Minibinder design notes for Pichia mRNA-decapping enzyme subunit 1

The starting design is a helical minibinder of 63 residues, lying mainly against a helical stretch near the N-terminus of its target, mRNA-decapping enzyme subunit 1 from Pichia. All structures and binding effects here are computed, not measured.

Target: MSCVDTHAKKSNDTIDSSEESSSQTIEIYKQALTFNVIAKYDPSISQLLHISSYCVIYQYDEDIEDWTKSSYMGPIAVYSRRSIWDNYRDDDIKKLDVQTIVNSEHGEYYRFGLLVLNRAQPENFSLGFLGDKYLEQSEIESDQNLLVEKSDELIIVRDFNGKAFGLWIFDPKDRDYLYQLLMYCIEKLE

Starting design: NFEELLKKVGSFSDEEKKKVIMKLLYLYIIMGNQEAKKVLVKLIKDMSQEEIAEVFVKFMFGQ

Here is the predicted structure of the unmutated complex.
Amino acid sequence: MSCVDTHAKKSNDTIDSSEESSSQTIEIYKQALTFNVIAKYDPSISQLLHISSYCVIYQYDEDIEDWTKSSYMGPIAVYSRRSIWDNYRDDDIKKLDVQTIVNSEHGEYYRFGLLVLNRAQPENFSLGFLGDKYLEQSEIESDQNLLVEKSDELIIVRDFNGKAFGLWIFDPKDRDYLYQLLMYCIEKLE
Amino acid sequence: NFEELLKKVGSFSDEEKKKVIMKLLYLYIIMGNQEAKKVLVKLIKDMSQEEIAEVFVKFMFGQ
């Protein structure tokens, strides 16, 4: 029987292993590129959790009781962040209220970030939010964190100030995945 | 047409090939064009890891 590769095996007609390796390489670089782009905007990024290919942000205007399209459109990413909460181990996470967290420099308390990399202008759309663990150990009520709802083609999110945004996501698979990811991040899980 | 592009890429200079890859990276990564990814796979499969890294770094920092 052969000892060294003296008999080259023909590749399969369905999938080229070189092409599968190249596809995996592209995805690795895509993740690294996206991470570095986000890191320039938010140096606290720890892990990129998800990125879609296209999102348009709508803002709810209570005066006209309708959605208005914002200037923010582009890929939407959800990522974890290094925060000062990483150094807390038990019930010492307390005495912080919503205004302290919202007004903090660089959002130091947020465990997660949601970012739209804007195609239209240099300004990006950005929201920060807490994980469930830290809500239970603070003066923050659970309904003051990010609230997430589905409505047709929109994911509706409310920030700490109760301001509503509609995330219109073109790809329904990315939309469903993003919704489930956000719910997982904010749910009270033990 | 991506199929026509693939037929012509064999005659491209190294510079022309890199410019095409940069455009395909924009279409895939920024615009979400999945057909662009399929073409990228075919273009980079014969490139060294060093060549691939150089193009991606240039794309990342050239914006």

From binder helix 2, Y28 rests on target I26 and K30 and hydrogen-bonds to target E27, I29 meets target K30 and L33, and I30 reaches target R119. Helix 3 follows the target from E19 to E27, mixing salt bridges with nonpolar contacts. Helix 4 and the loop after it cover target I26, Y29, L33 and N36.

Each round alters the incumbent, the best design so far. Residues belong to the binder unless marked as the target's.

1. K42N/I44L/A53F/F56M spans helices 3 and 4. K42 pairs with target E19, I44 touches target S22 and I26, A53 grazes target Y29, and F56 lies on target I26 and Y29. Compared with the starting design, the set produces looser predicted binding and is dropped. No reliable pose emerges. Losing a salt bridge and reshaping the nonpolar face could both contribute.

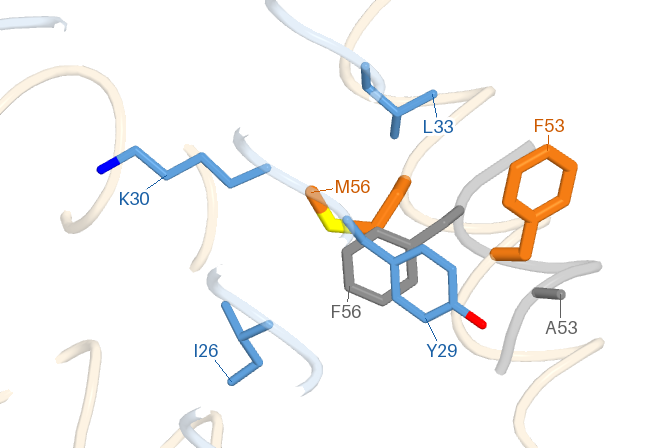
F56M and A53F near target I26, Y29, K30 and L33, with old side chains gray, new ones orange and target residues blue. Dashes in these pictures mark polar contacts in a single prediction; the description keeps to bonds found in a majority of the models.

2. Q34E/M60E replaces a helix 3 glutamine with no lasting target contact and a loop methionine touching target L33 and N36. Predicted call: enhances binding, so both changes are kept. E34 brushes target S53, while E60 stays on target L33. The backbones at 56 and 60 now hydrogen-bond to target Y29, though V41 and I52 lose some packing. A reseated C-terminal end may explain the gain, but neither change is tested alone.

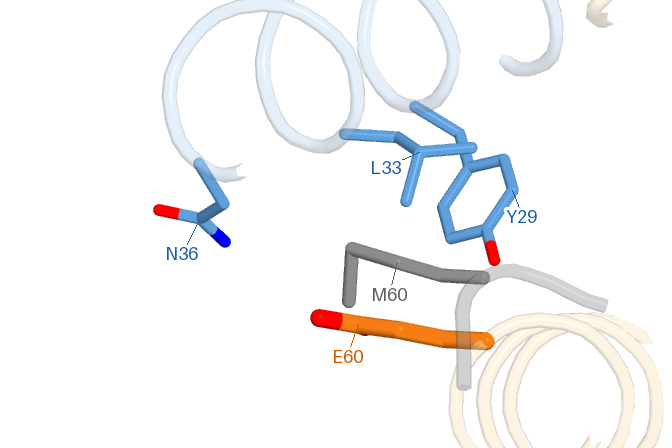
M60E with target Y29, L33 and N36.

3. I29L alters a helix 2 residue set against target Y29, K30 and L33. The binder is now expected to bind less readily, and I29 stays. Leucine touches the same residues, so the contacts do not explain the loss. Isoleucine's branch near the backbone may simply fit better.

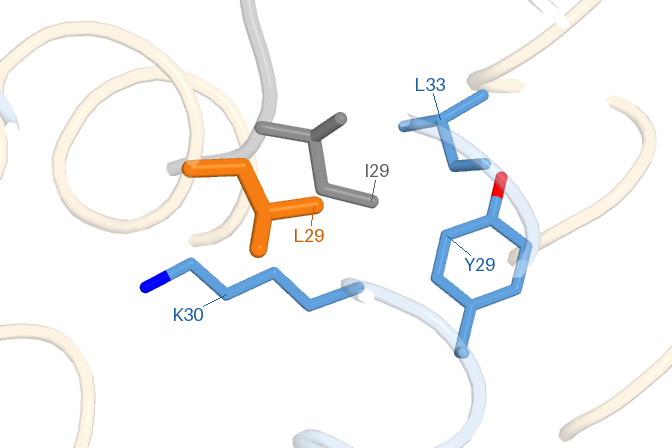
I29L with target Y29, K30 and L33.

4. F56W changes the helix 4 residue that holds target Y29 through packing and a backbone hydrogen bond. Against the incumbent, it produces much looser predicted binding and is discarded. The complex cannot be placed with confidence. The larger indole probably needs more room than this surface offers.

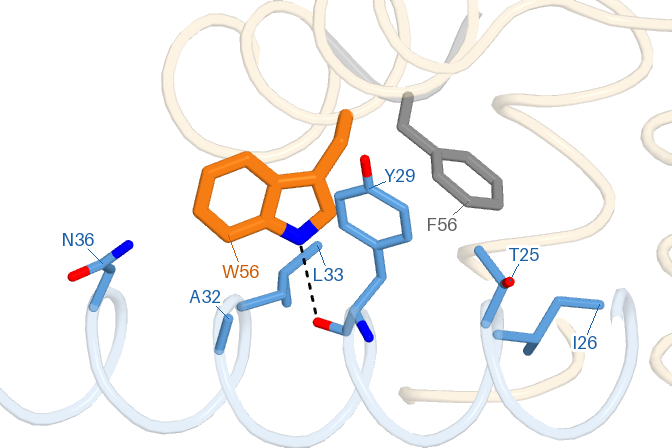
F56W with target T25, I26, Y29, A32, L33 and N36.

5. M22Q sits in helix 2, where methionine makes no consistent target contact. The predicted call is enhanced binding, and Q22 joins the incumbent. Glutamine also stays off the target, but F61 now reaches target V37 and Y41. Around target Y29, I52 regains contact, I29 and F59 lose it, and the F56 backbone bond disappears. The benefit looks indirect, perhaps through a shift of the C-terminal loop.

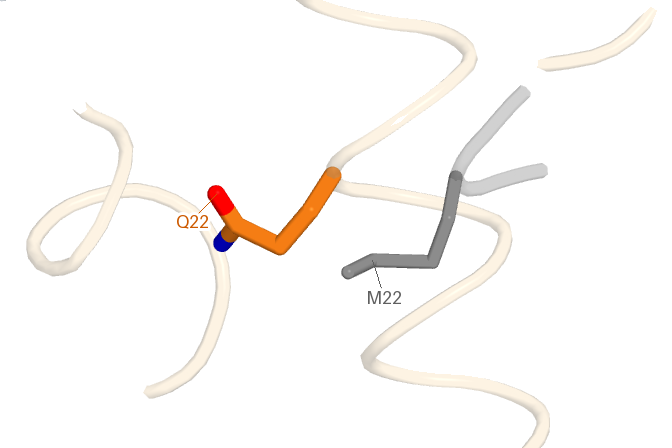
M22Q, with no target residue near enough to draw.

6. F56Y adds a hydroxyl to the ring now lying on target I26 and Y29. The modelled binder binds far less readily, so F56 remains. There is no dependable pose to inspect. Together with F56W, this suggests a snug nonpolar site that tolerates neither extra bulk nor a polar ring substituent.

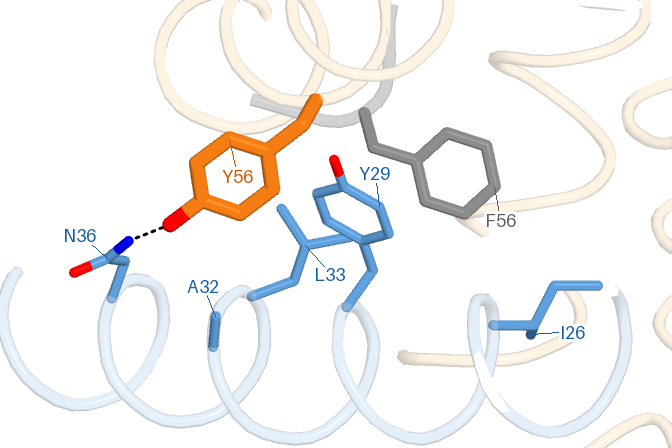
F56Y with target I26, Y29, A32, L33 and N36.

7. K37H replaces a helix 3 lysine that hydrogen-bonds to target S23, lies along target I26 and forms a salt bridge with target E27. Relative to the incumbent, computed binding is much looser, and K37 stays. Histidine keeps only the target I26 contact. K42 also loses its bridge to target E19, and F61 leaves target Y41 and L117. Shorter and mostly neutral, histidine probably lacks the reach and charge needed here.

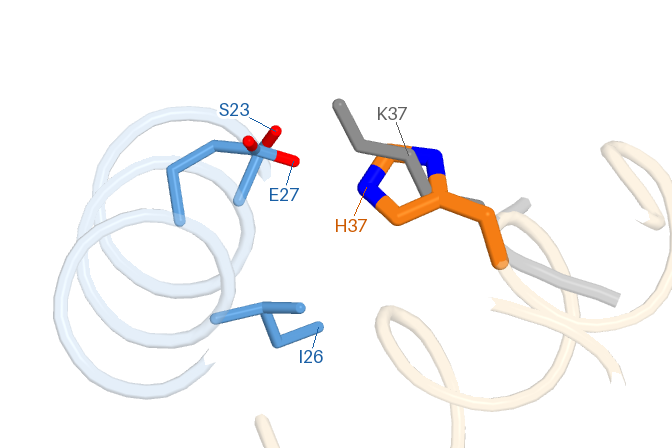
K37H with target S23, I26 and E27.

8. V9Y/V41A/I52K/V57S is spread across the binder. V9 in helix 1 has no regular target partner, V41 touches target E19, S22, S23 and I26, I52 meets target Y29, and loop residue V57 skims target L33. Predicted call: enhances binding, and all four carry forward. A41 keeps target S22 and S23, K52 only grazes target T25 and Y29, and Y9 and S57 make no lasting contact. K42 and K45 both lose their bridges to target E19, which therefore seem dispensable. The thinner contacts do not explain the gain, and no single change can be credited.

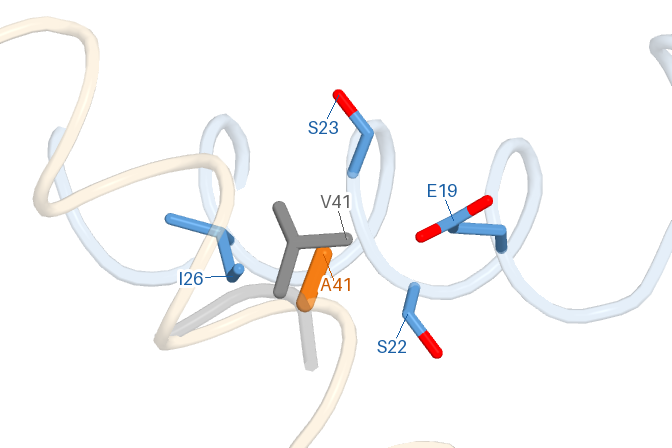
V41A with target E19, S22, S23 and I26.

9. Y26F/K37Y/L40P/K52R involves K37, bonded to target S23 and E27, and three light contacts: Y26 with target R119, L40 with target I26, and K52 with target T25 and Y29. The binder is predicted to bind far less readily, and the set is dropped. No trustworthy pose results. Proline may disrupt helix 3 and tyrosine cannot supply lysine's charge, but the effects cannot be separated.

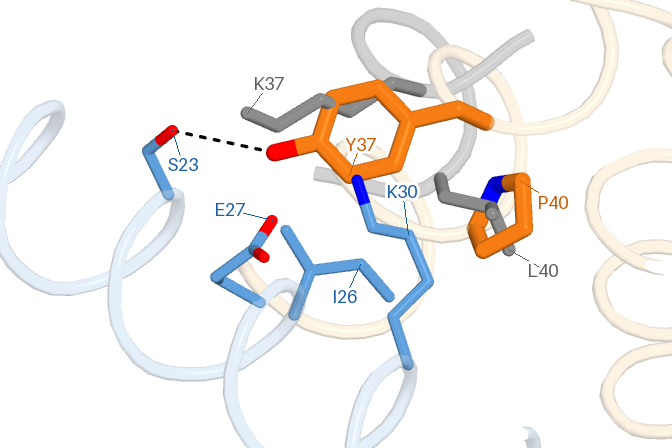
K37Y and L40P with target S23, I26, E27 and K30.

10. V20A shortens a helix 2 residue with no stable target contact. Compared with the incumbent, it produces tighter predicted binding and is adopted. Alanine likewise stays clear of the target, while I30 gains contact with target L117. The smaller side chain may let helix 2 settle differently.

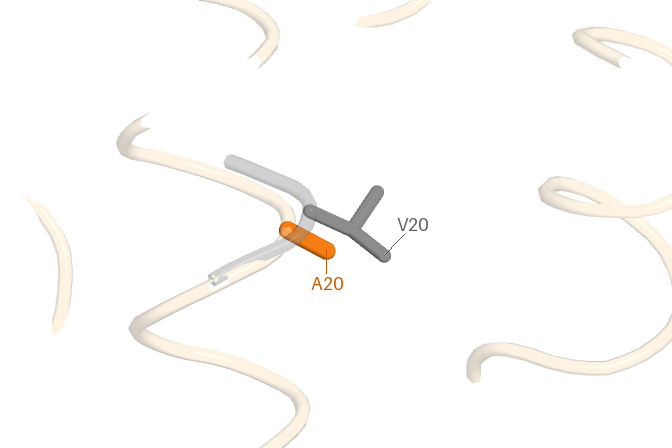
V20A, with no target residue within drawing distance.

11. F59Y changes a loop ring resting on target L33 and V37. Predicted call: greatly reduces binding, so F59 is retained. Tyrosine keeps target L33 but loses target V37, and L40 leaves target I26, although Y26 and I30 gain contacts with target R119. The hydroxyl is probably costly to bury against these aliphatic side chains.

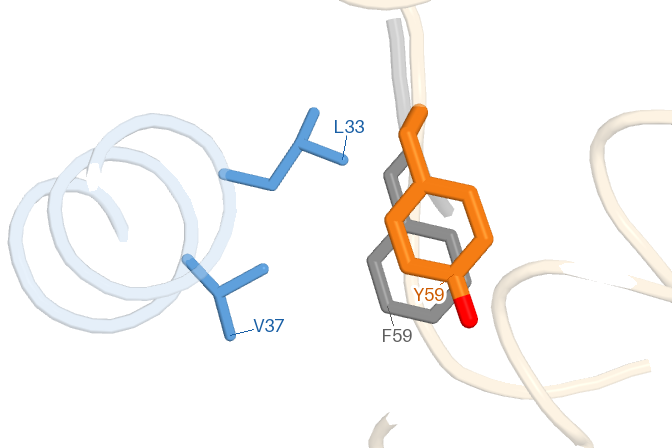
F59Y with target L33 and V37.

12. L40V alters a helix 3 residue that leans on target I26. The binder is now expected to bind much less readily, and L40 stays. Valine still touches target I26, as does K37 now, but F59 loses target V37 and F61 loses target L117. Valine is shorter and less suited to helices, so it may shift the binder enough to loosen that loop.

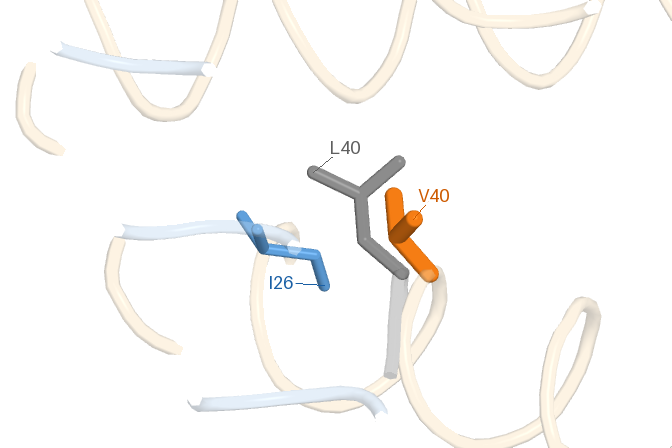
L40V with target I26.

13. M31D replaces a helix 2 methionine that lies against target R119 and hydrogen-bonds to it through the backbone. Against the incumbent, it produces far looser modelled binding and is rejected. Aspartate keeps contact and forms a salt bridge with target R119, but I30 loses its backbone bond to that arginine. The charge pair apparently cannot repay the loss of that bond and of methionine's nonpolar surface.

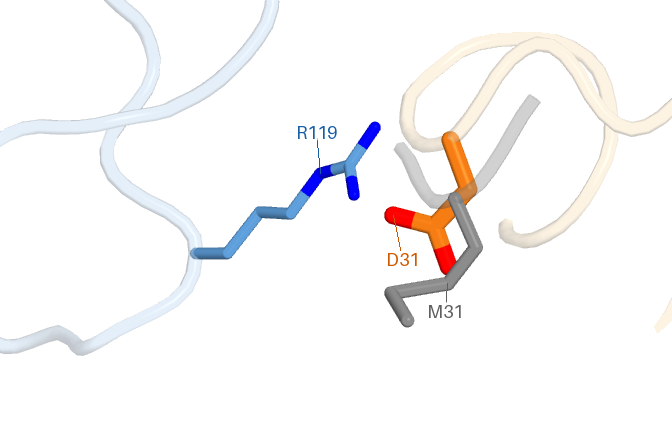
M31D with target R119.

14. N33D lies in the loop between helices 2 and 3, where asparagine has no persistent target contact. The predicted call is enhanced binding, and D33 enters the incumbent. Aspartate finds no steady partner either, and M31 loses its backbone bond to target R119. The contacts leave the gain unexplained, though loop shape or longer-range charge effects may matter.

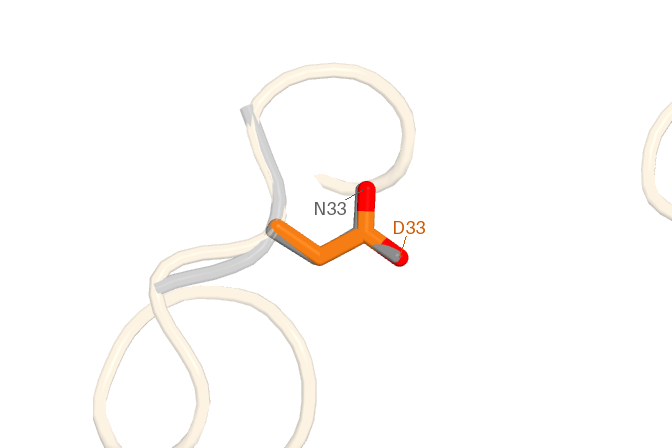
N33D, with no target residue close enough to show.

15. I29M/A41H/I44K/G62H changes I29 on target K30, A41 on target S22, I44 on target S22, T25 and I26, and G62, which skims target Y41 and Q121. The computed binder binds far less readily, and none of the changes is kept. Its pose is uncertain. Crowding at 41 or charge beside target I26 could be responsible, but neither is isolated.

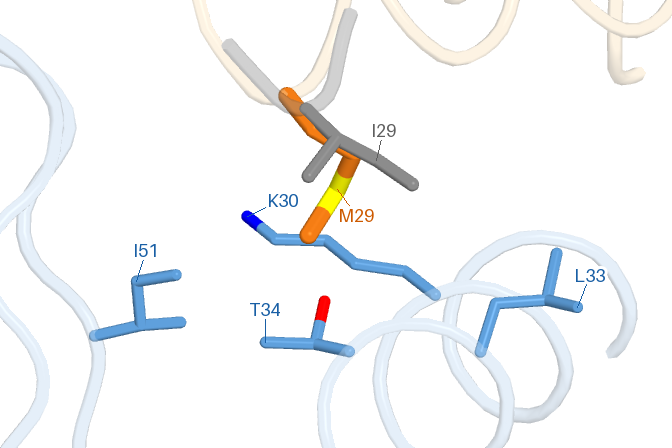
I29M, with the variant laid onto the earlier design's pose, beside target K30, L33, T34 and I51.

16. Q63T changes the C-terminal residue, which has no settled target contact. It produces predicted binding about equivalent to the incumbent's, so Q63 stays. Threonine brushes target K40 and Y41, and M31 recovers its backbone bond to target R119. Such light contact at a chain end probably contributes little.

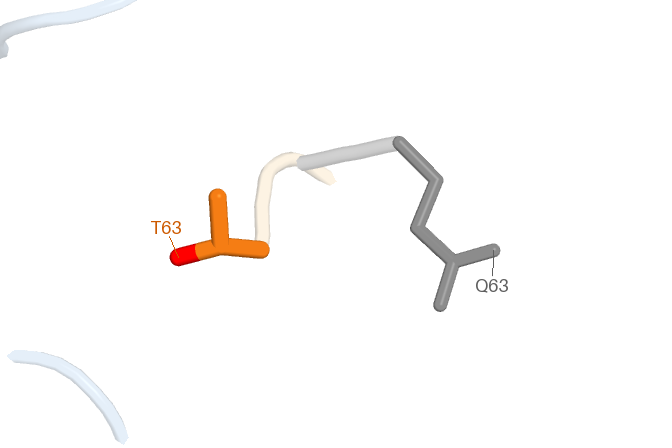
Q63T, with the old binder laid onto the new pose and no target residue near enough to draw.

17. Y26W replaces a helix 2 ring that just reaches target R119. Predicted call: sharply reduces binding, and Y26 is kept. Tryptophan makes no sustained target contact. Losing so slight a contact hardly explains the drop, so the larger ring may disturb the binder's own packing.

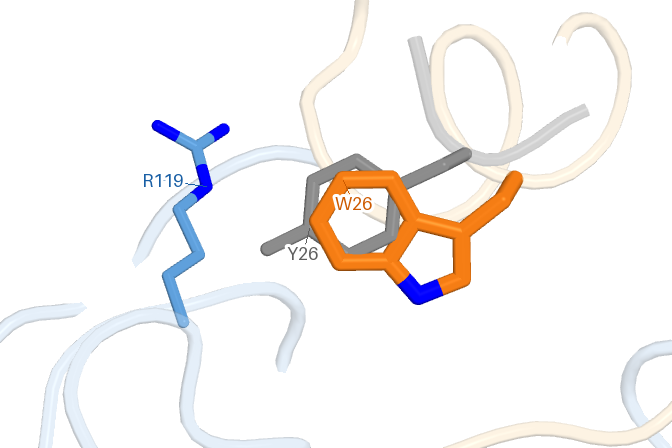
Y26W with target R119.

The best design is the incumbent from round 14, carrying V9Y/V20A/M22Q/N33D/Q34E/V41A/I52K/V57S/M60E. Its predicted binding is far better than the starting design's, and its interface is modelled with confidence.

Final design: NFEELLKKYGSFSDEEKKKAIQKLLYLYIIMGDEEAKKVLAKLIKDMSQEEKAEVFSKFEFGQ

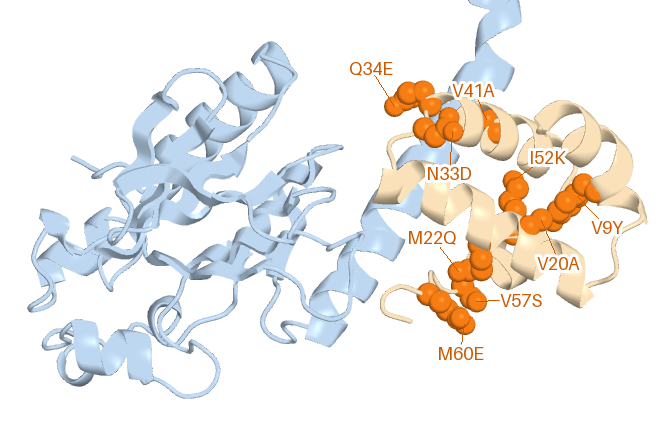
The whole final complex, with the target pale blue, the binder pale orange and side chains that differ from the start as orange spheres.

The predictions favor a closely fitted nonpolar face along target I26, Y29, K30, L33 and V37. Aliphatic L25, I29, L40 and I44 supply it, together with Y28 and phenylalanines at 56 and 59, while F61 extends it to target Y41, L117 and Q121. A long, positive side chain at 37 suits target S23 and E27, and Y28 also bonds to that glutamate. Nonpolar I30 and M31 cover target R119, with I30 adding a backbone hydrogen bond and reaching target P75 and L117.

The predictions disfavor larger or hydroxylated rings at 56, tyrosine at 59, leucine at 29, valine at 40, histidine at 37, tryptophan at 26 and aspartate at 31, even with its salt bridge. Bridges to target E19 appear optional. Every single change that improves predicted binding (M22Q, V20A and N33D) lies off the contact surface, which favors preserving the central contacts and adjusting the residues around them.